# Fitting an antibody to a patch of hydrophobic and acidic residues

How can one antibody cover exposed hydrophobic side chains while also accommodating the hydroxyls and carboxylates beside them? That is the problem posed by this site on a primosomal protein N' 3' DNA-binding domain-containing protein from unclassified Betaproteobacteria.

Target sequence: MFTLEIGQELEFIEPTHTEDGVLIPKGTRVRVGFIMPELLESNVTLVVLSGKLPETLTVPRHIVTVHCRPIQKAG

Starting antibody Fv: VH: EVQLLESGGGLVQPGGSLRLSCAASGFIFRTYAMSWVRQAPGKGLEWVSAISGREGNTYYADSVKGRFTISRDNSKNTLYLQMNSLRAEDTAVYYCAKDEGFFDYWGQGTLVTVSS VL: DIQMTQSPSSLSASVGDRVTITCRASQSIGLYLNWYQQKPGKAPKLLIYAADILESGVPSRFSGSGSGTDFTLTISSLQPEDFATYYCQQAGNSFLYTFGQGTKVEIK

Backbone model:
């Protein structure tokens, strides 16, 4: 389980759809751009680092915590 | 294409009331927070009020708390600001904005003038 | 309330100049700092969010930096269309946003 923070780089570990129907393929790399401060469910703005997706995607927080993992760096 | 269109501004006397509307299109309205931001003539931007998207929680600047009520009708993709007990210092252009913690889309604004 | 203080309040510069505008928060806001441009008679336009992320369609001569309490907007080579007022806005205190007072950029 990882802590979600602005600036964090993540990778989607399975195919996922945004609420407006954009398919996010497995392996899509993103950076966390913004996290809305709602109590139960919040929007997270993701900056797309790879693929043919829109430059920015917005998904509910649980989509990130369930379907993403931090990108591991060597060392 | 995201579009926001404010309406309902006008001239009112101090102590009066006015209801602003913001018609939204081009995004799934019910999942996004929305804010009202105002700008007095010749002055800077002042955040007024926000309503969260999923939970519908409301937030107000101290300067308007108790006098203004933000609401939304998700079936009409419309944001509202009910302004009561208006004062001269409430005179401003009122913008609605799509709220992601940053305001990526703004309407054109509607002018509210509170004057005797 | 988190107060945001911009410096300078106004400046005059020539086309091609490097322009730097600063914004200071009264308490730490992490990376929750956004920048807007506003031209007379127009709604504000988002330039930068989360301190350093450039909004789509914004020219690369705009950049942001900083974290915590001190933030900077830089225009690397001022263009005639950059004549505007610039605002910072914090989102580090739930939905209780505040704006800086603005910096007016005038071209000599």
């Amino acid at each position: 389980m990882f802590t979600l923070e602005i600036g964090q780089e993540l990778e989607f570990i399975e195919p996922t759809h945004t609420e407006d129907g954009v398919l996010i393929p497995k392996g899509t790399r993103v950076r966390v751009g913004f996290i809305m401060p709602e109590l139960l469910e919040s929007n997270v703005t993701l900056v797309v680092l790879s693929g043919k997706l829109p430059e920015t995607l917005t998904v509910p927080r649980h989509i990130v915590t369930v379907h993403c993992r931090p990108i591991q760096k060597a060392g | 294409e995201v579009q926001l269109l404010e309406s309902g501004g006008g001239l009112v006397q101090p102590g009066g009331s006015l209801r602003l509307s913001c018609a939204a299109s081009g995004f799934i309205f019910r999942t996004y927070a929305m804010s009202w931001v105002r700008q007095a003539p010749g002055k800077g931007l002042e955040w007024v009020s926000a309503i969260s998207g999923r939970e519908g929680n409301t937030y107000y600047a101290d300067s308007v708390k108790g006098r203004f009520t933000i609401s939304r009708d998700n079936s009409k993709n419309t944001l509202y600001l009910q302004m009561n007990s208006l004062r001269a210092e409430d005179t401003a252009v009122y913008y609605c904005a799509k709220d992601e913690g940053f305001f990526d889309y703004w309407g054109q604004g509607t002018l509210v003038t509170v004057s005797s | 309330d988190i107060q945001m203080t911009q410096s300078p309040s106004s400046l005059s510069a020539s086309v091609g100049d490097r322009v730097t505008i600063t914004c200071r928060a009264s308490q730490s806001i992490g990376l929750y700092l956004n920048w807007y441009q506003q031209k007379p008679g127009k709604a504000p336009k988002l330039l930068i969010y989360a301190a350093d992320i450039l909004e789509s369609g914004v020219p690369s001569r705009f950049s942001g930096s900083g974290s915590g309490t001190d933030f900077t907007l830089t225009i690397s080579s001022l263009q005639p269309e950059d004549f505007a007022t610039y605002y910072c806005q914090q989102a580090g205190n739930s939905f209780l946003y505040t704006f800086g007072q603005g910096t007016k950029v005038e071209i000599k």

Numbering runs sequentially along each chain. The target's strands present F34, T45 and T58, while its loops carry M36, P37, L39 and L40 alongside the acidic E19, E38 and E41. All structures and outcomes here are computed, and none has been confirmed by experiment. Each variant is built on the running best and compared with it.

## Light-chain I53Q + S94Y

Predicted binding is far weaker with I53Q + S94Y. Light-chain I53 originally rests against target R31, G33 and V47, while S94 only grazes target P37. Glutamine makes a nonpolar contact polar and tyrosine adds bulk, but the variant has no reliable pose, and either mutation could be responsible.

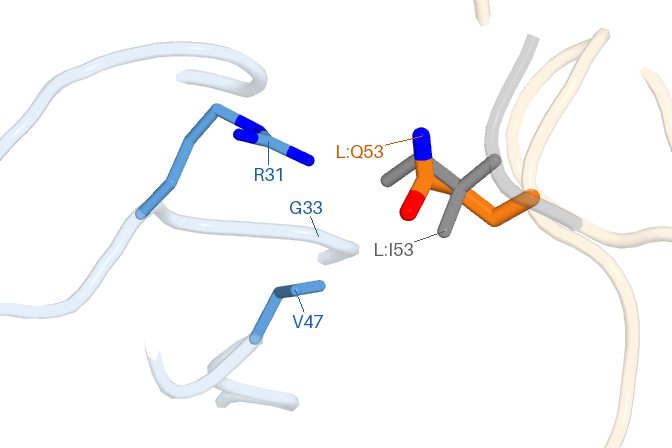
Light-chain I53Q near target R31, G33 and V47, with the old side chain gray, the new one orange and target residues blue. Dashes in these pictures mark polar contacts in a single prediction; the discussion ignores those that don't recur across predictions.

## Light-chain F95L

F95L gives a better predicted binder and becomes the running best. The phenylalanine lies against target M36, P37 and E38. Leucine keeps the first two contacts, and heavy-chain E55 loses a hydrogen bond to the backbone of target E41. A smaller, nonaromatic side chain may fit this loop more easily.

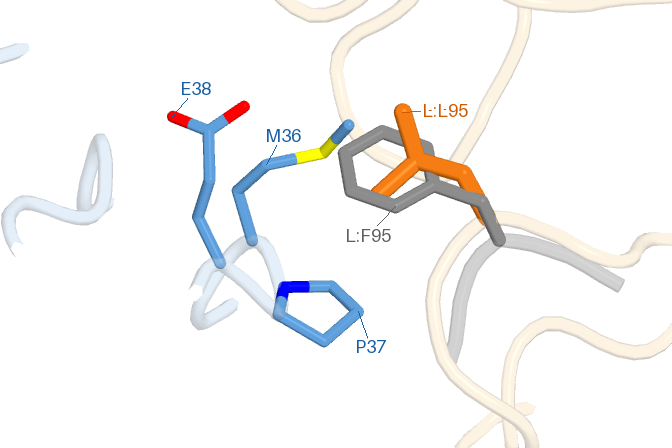
Light-chain F95L beside target M36, P37 and E38.

## Heavy-chain S52Y + D99W

The S52Y + D99W variant is a much poorer predicted binder. Heavy-chain S52 had hydrogen-bonded to target E38, and D99 had lightly brushed target M36. Two large rings may overcrowd the loop, though no dependable pose emerges to show it.

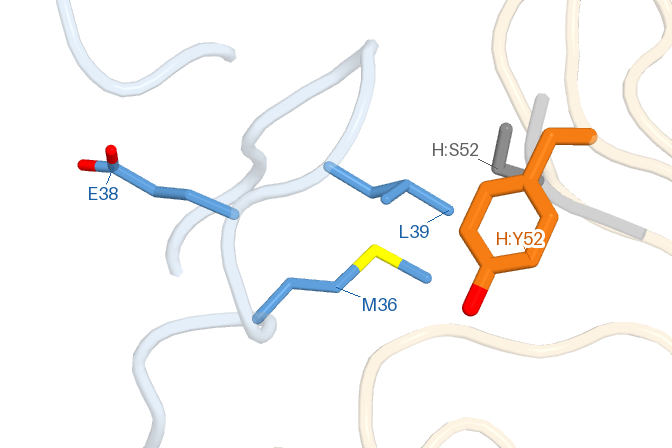
Heavy-chain S52Y with target M36, E38 and L39.

## Light-chain A50L

A50L weakens predicted binding sharply. Alanine nestles against target I6 and F34, whereas leucine meets G33 instead. Despite new heavy-chain contacts elsewhere, heavy-chain F102 loses target F34 and light-chain L31 loses target I6. The larger side chain appears to wedge this hydrophobic cluster apart.

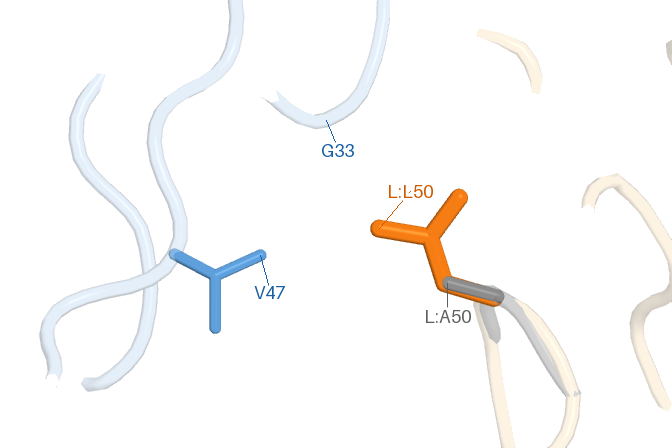
Light-chain A50L near target G33 and V47, with the old binder laid onto the new pose.

## Light-chain L31I

With L31I, predicted binding is again far weaker. Both isomers touch target I6, while the distant heavy-chain CDR-H2 loop trades contacts along target residues 38–41. Isoleucine branches closer to the backbone, which could matter, but the contacts do not explain so large an effect.

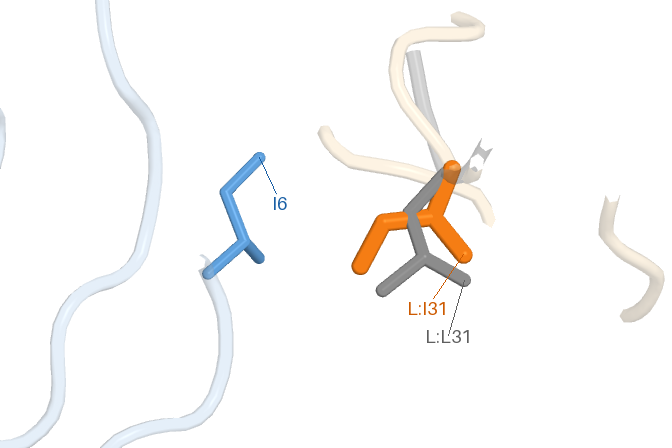
Light-chain L31I against target I6.

## Heavy-chain E55R + F102Y

Predicted binding is stronger with E55R + F102Y, and both mutations carry forward. Heavy-chain E55 had hydrogen-bonded to the backbone of target L40, but sat near the like charge of target E38. Arginine removes that repulsion, though here it only skims L40. Heavy-chain Y102 keeps the ring's contacts with target F34 and T45 and adds a hydrogen bond to T45. Both changes make chemical sense, and their contributions cannot be separated.

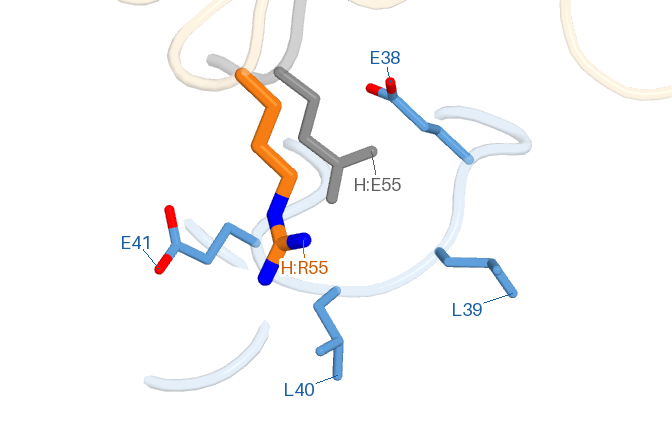
Heavy-chain E55R beside target E38, L39, L40 and E41.

## Light-chain G92A

G92A is a better predicted binder and takes over as the running best. Neither residue touches the target consistently, and light-chain Y49 loses contact with target T45, so the contacts offer no explanation. Alanine allows fewer backbone conformations than glycine and may steady CDR-L3.

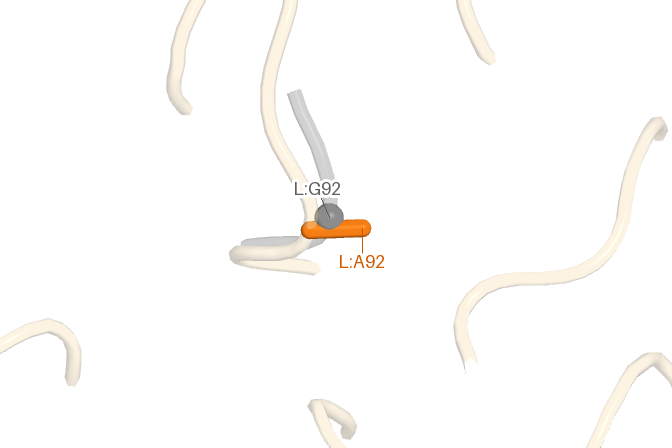
Light-chain G92A, with no target residue close enough to draw.

## Heavy-chain R54L

Predicted binding becomes much weaker with R54L. The arginine forms salt bridges with target E19 and E41 and a hydrogen bond with N43. Leucine can make none of these and finds no lasting contact, which suggests that this acidic corner needs the positively charged guanidinium group.

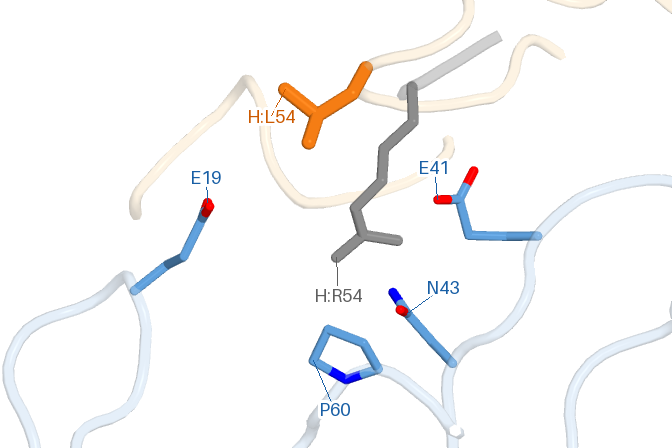
Heavy-chain R54L among target E19, E41, N43 and P60.

## Heavy-chain Y102F + light-chain L95F

Reverting both positions with Y102F + L95F yields a far poorer predicted binder. Heavy-chain F102 still covers target F34 and T45 but lacks the hydrogen bond. Light-chain L95 has no stable target contact in the running best, while F95 reaches target M36. Heavy-chain A33, A50 and S52 all lose their contact with target L40. This pair alone cannot show which reversion matters.

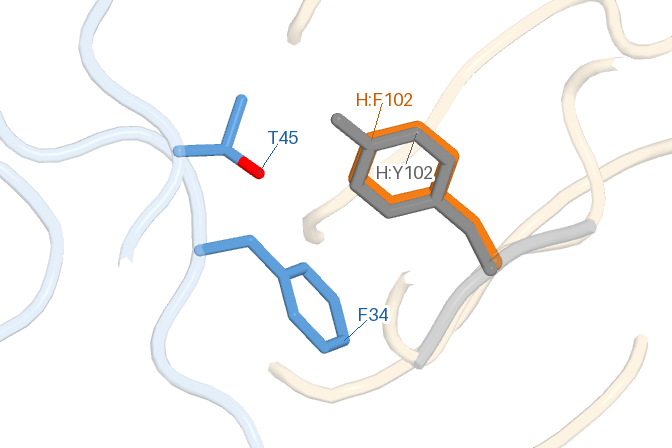
Heavy-chain Y102F against target F34 and T45.

## Light-chain N93G

N93G leaves predicted binding essentially unchanged, and the running best stands. The asparagine makes only a glancing contact with target L39, and glycine makes no consistent one, so this side chain seems to contribute little.

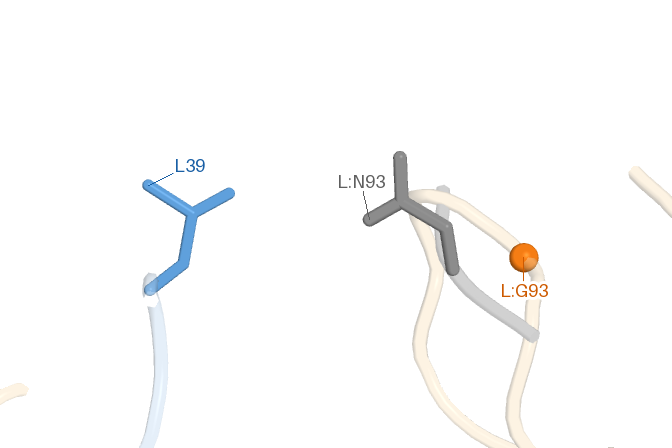
Light-chain N93G near target L39.

## Light-chain L95F

On its own, L95F makes predicted binding far weaker. The ring reaches target M36 and E38, and heavy-chain R55 gains a salt bridge to target E41, yet heavy-chain A33, A50 and S52 again lose target L40. Phenylalanine probably keeps the loop from seating against the heavy chain. This mutation could account for the double reversion's loss, leaving the value of the heavy-chain Y102 hydroxyl unsettled.

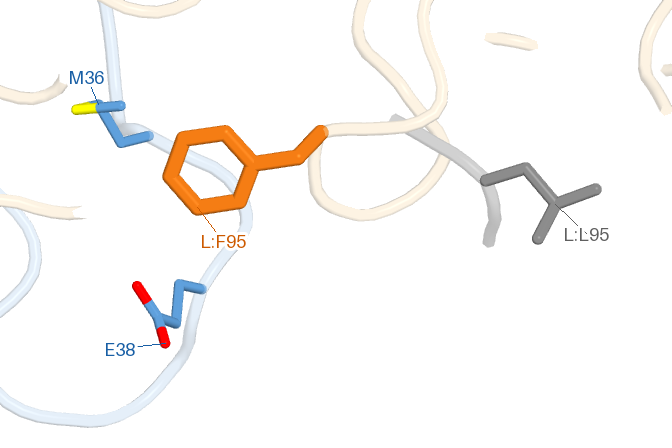
Light-chain L95F with target M36 and E38, with the old binder laid onto the new pose.

## Heavy-chain R54Q + light-chain S94G

R54Q + S94G produces a much poorer predicted binder. Neutral glutamine gives up both salt bridges and the hydrogen bond to target N43, only brushing E41. Light-chain position 94 swaps a faint contact with target L39 for one with M36. The result echoes R54L, although the glycine may share the blame.

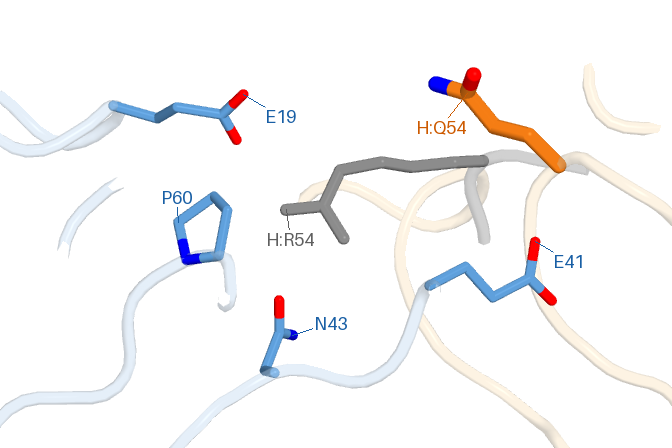
Heavy-chain R54Q with target E19, E41, N43 and P60.

## Light-chain S94T + Y97Q

Predicted binding is considerably weaker for S94T + Y97Q. Threonine reaches target P37 and L40, which serine does not, but glutamine largely gives up the tyrosine's contact with L40. Light-chain L96 also loses target P37 and L40. Disturbed packing around L40 is a plausible cause, though neither mutation is isolated.

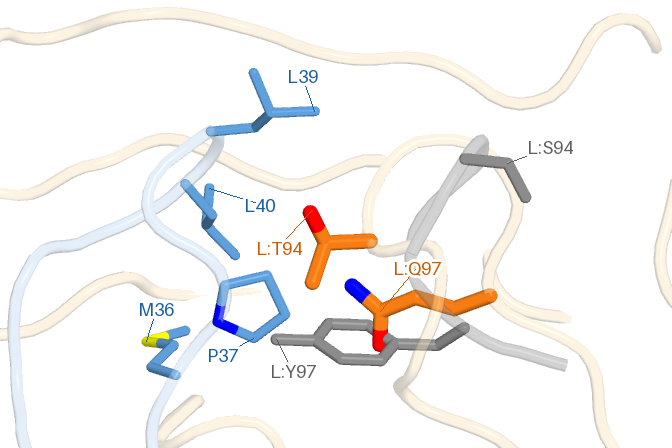
Light-chain Y97Q and S94T near target M36, P37, L39 and L40.

## Heavy-chain E100H + G101Y

E100H + G101Y is a far poorer predicted binder, with no trustworthy pose. Heavy-chain E100 had hydrogen-bonded to target T58, and G101 had just skirted target F34 and M36. Losing the carboxylate or forcing a ring into the glycine's space could each disrupt CDR-H3.

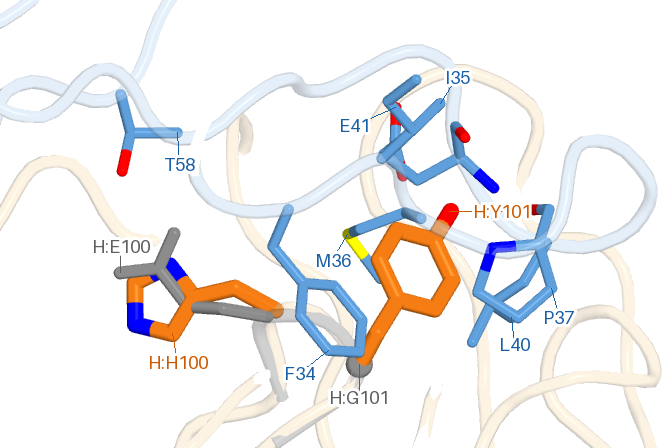
Heavy-chain E100H and G101Y, laid onto the earlier design's pose, with target residues including F34, M36 and T58.

## Heavy-chain D99F

D99F greatly weakens predicted binding. Aspartate only grazes target M36 and L40, while phenylalanine packs against M36. However, heavy-chain A50 loses target L40, and both G53 and R54 lose their polar links to target E41. The ring seems to gain one contact by displacing the rest of the loop.

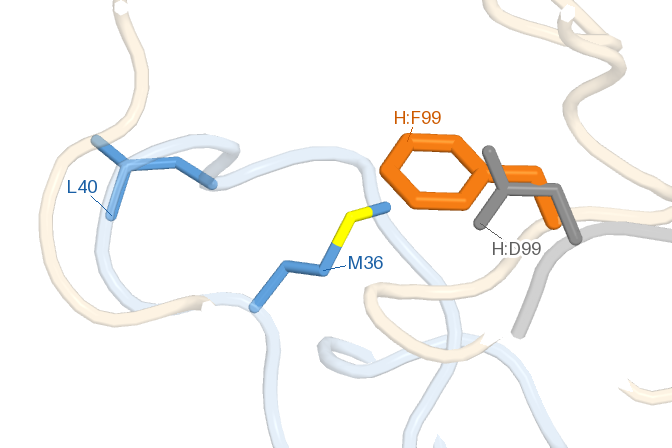
Heavy-chain D99F beside target M36 and L40.

## The resulting design

The overall best carries heavy-chain E55R + F102Y and light-chain G92A + F95L. It is a far better predicted binder than the start, with a confidently modelled interface.

Final antibody Fv: VH: EVQLLESGGGLVQPGGSLRLSCAASGFIFRTYAMSWVRQAPGKGLEWVSAISGRRGNTYYADSVKGRFTISRDNSKNTLYLQMNSLRAEDTAVYYCAKDEGYFDYWGQGTLVTVSS VL: DIQMTQSPSSLSASVGDRVTITCRASQSIGLYLNWYQQKPGKAPKLLIYAADILESGVPSRFSGSGSGTDFTLTISSLQPEDFATYYCQQAANSLLYTFGQGTKVEIK

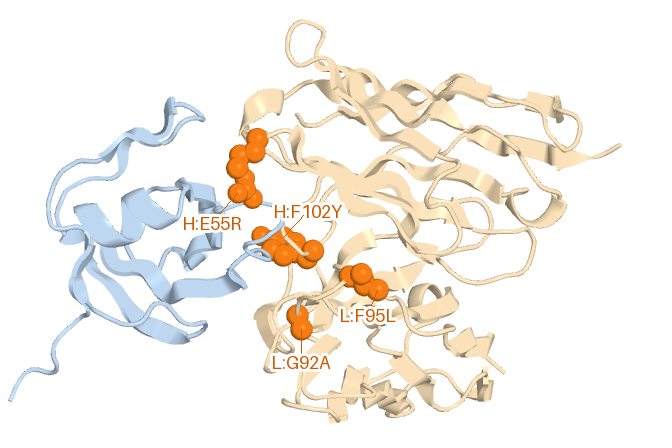
The final complex, with the target pale blue, the binder pale orange and side chains that differ from the start shown as orange spheres.

## What this target wants

The predictions favor a close fit around two hydrophobic anchors. Target F34 is surrounded by light-chain Y32, N34, Y49, A50 and A91 and heavy-chain Y102. Here light-chain position 50 does best small, and position 31 prefers leucine to isoleucine beside target I6. Target L40 sits against the small heavy-chain A33, A50 and S52 and the larger heavy-chain Y59 and light-chain L96 and Y97. Nearby in the light chain, leucine at 95 and alanine at 92 are favored even without steady target contacts.

On the polar side, the predictions favor arginine at heavy-chain 54, bridging target E19 and E41. The best design also places heavy-chain R55 by the backbone of target E38 and L39, and uses heavy-chain E100 and Y102 to hydrogen-bond to target T58 and T45, though none of these three is tested alone.

The models argue against removing the charge at heavy-chain 54 and against adding bulk at light-chain 50 or 95 or heavy-chain 99, where a new local contact comes at the cost of established ones elsewhere.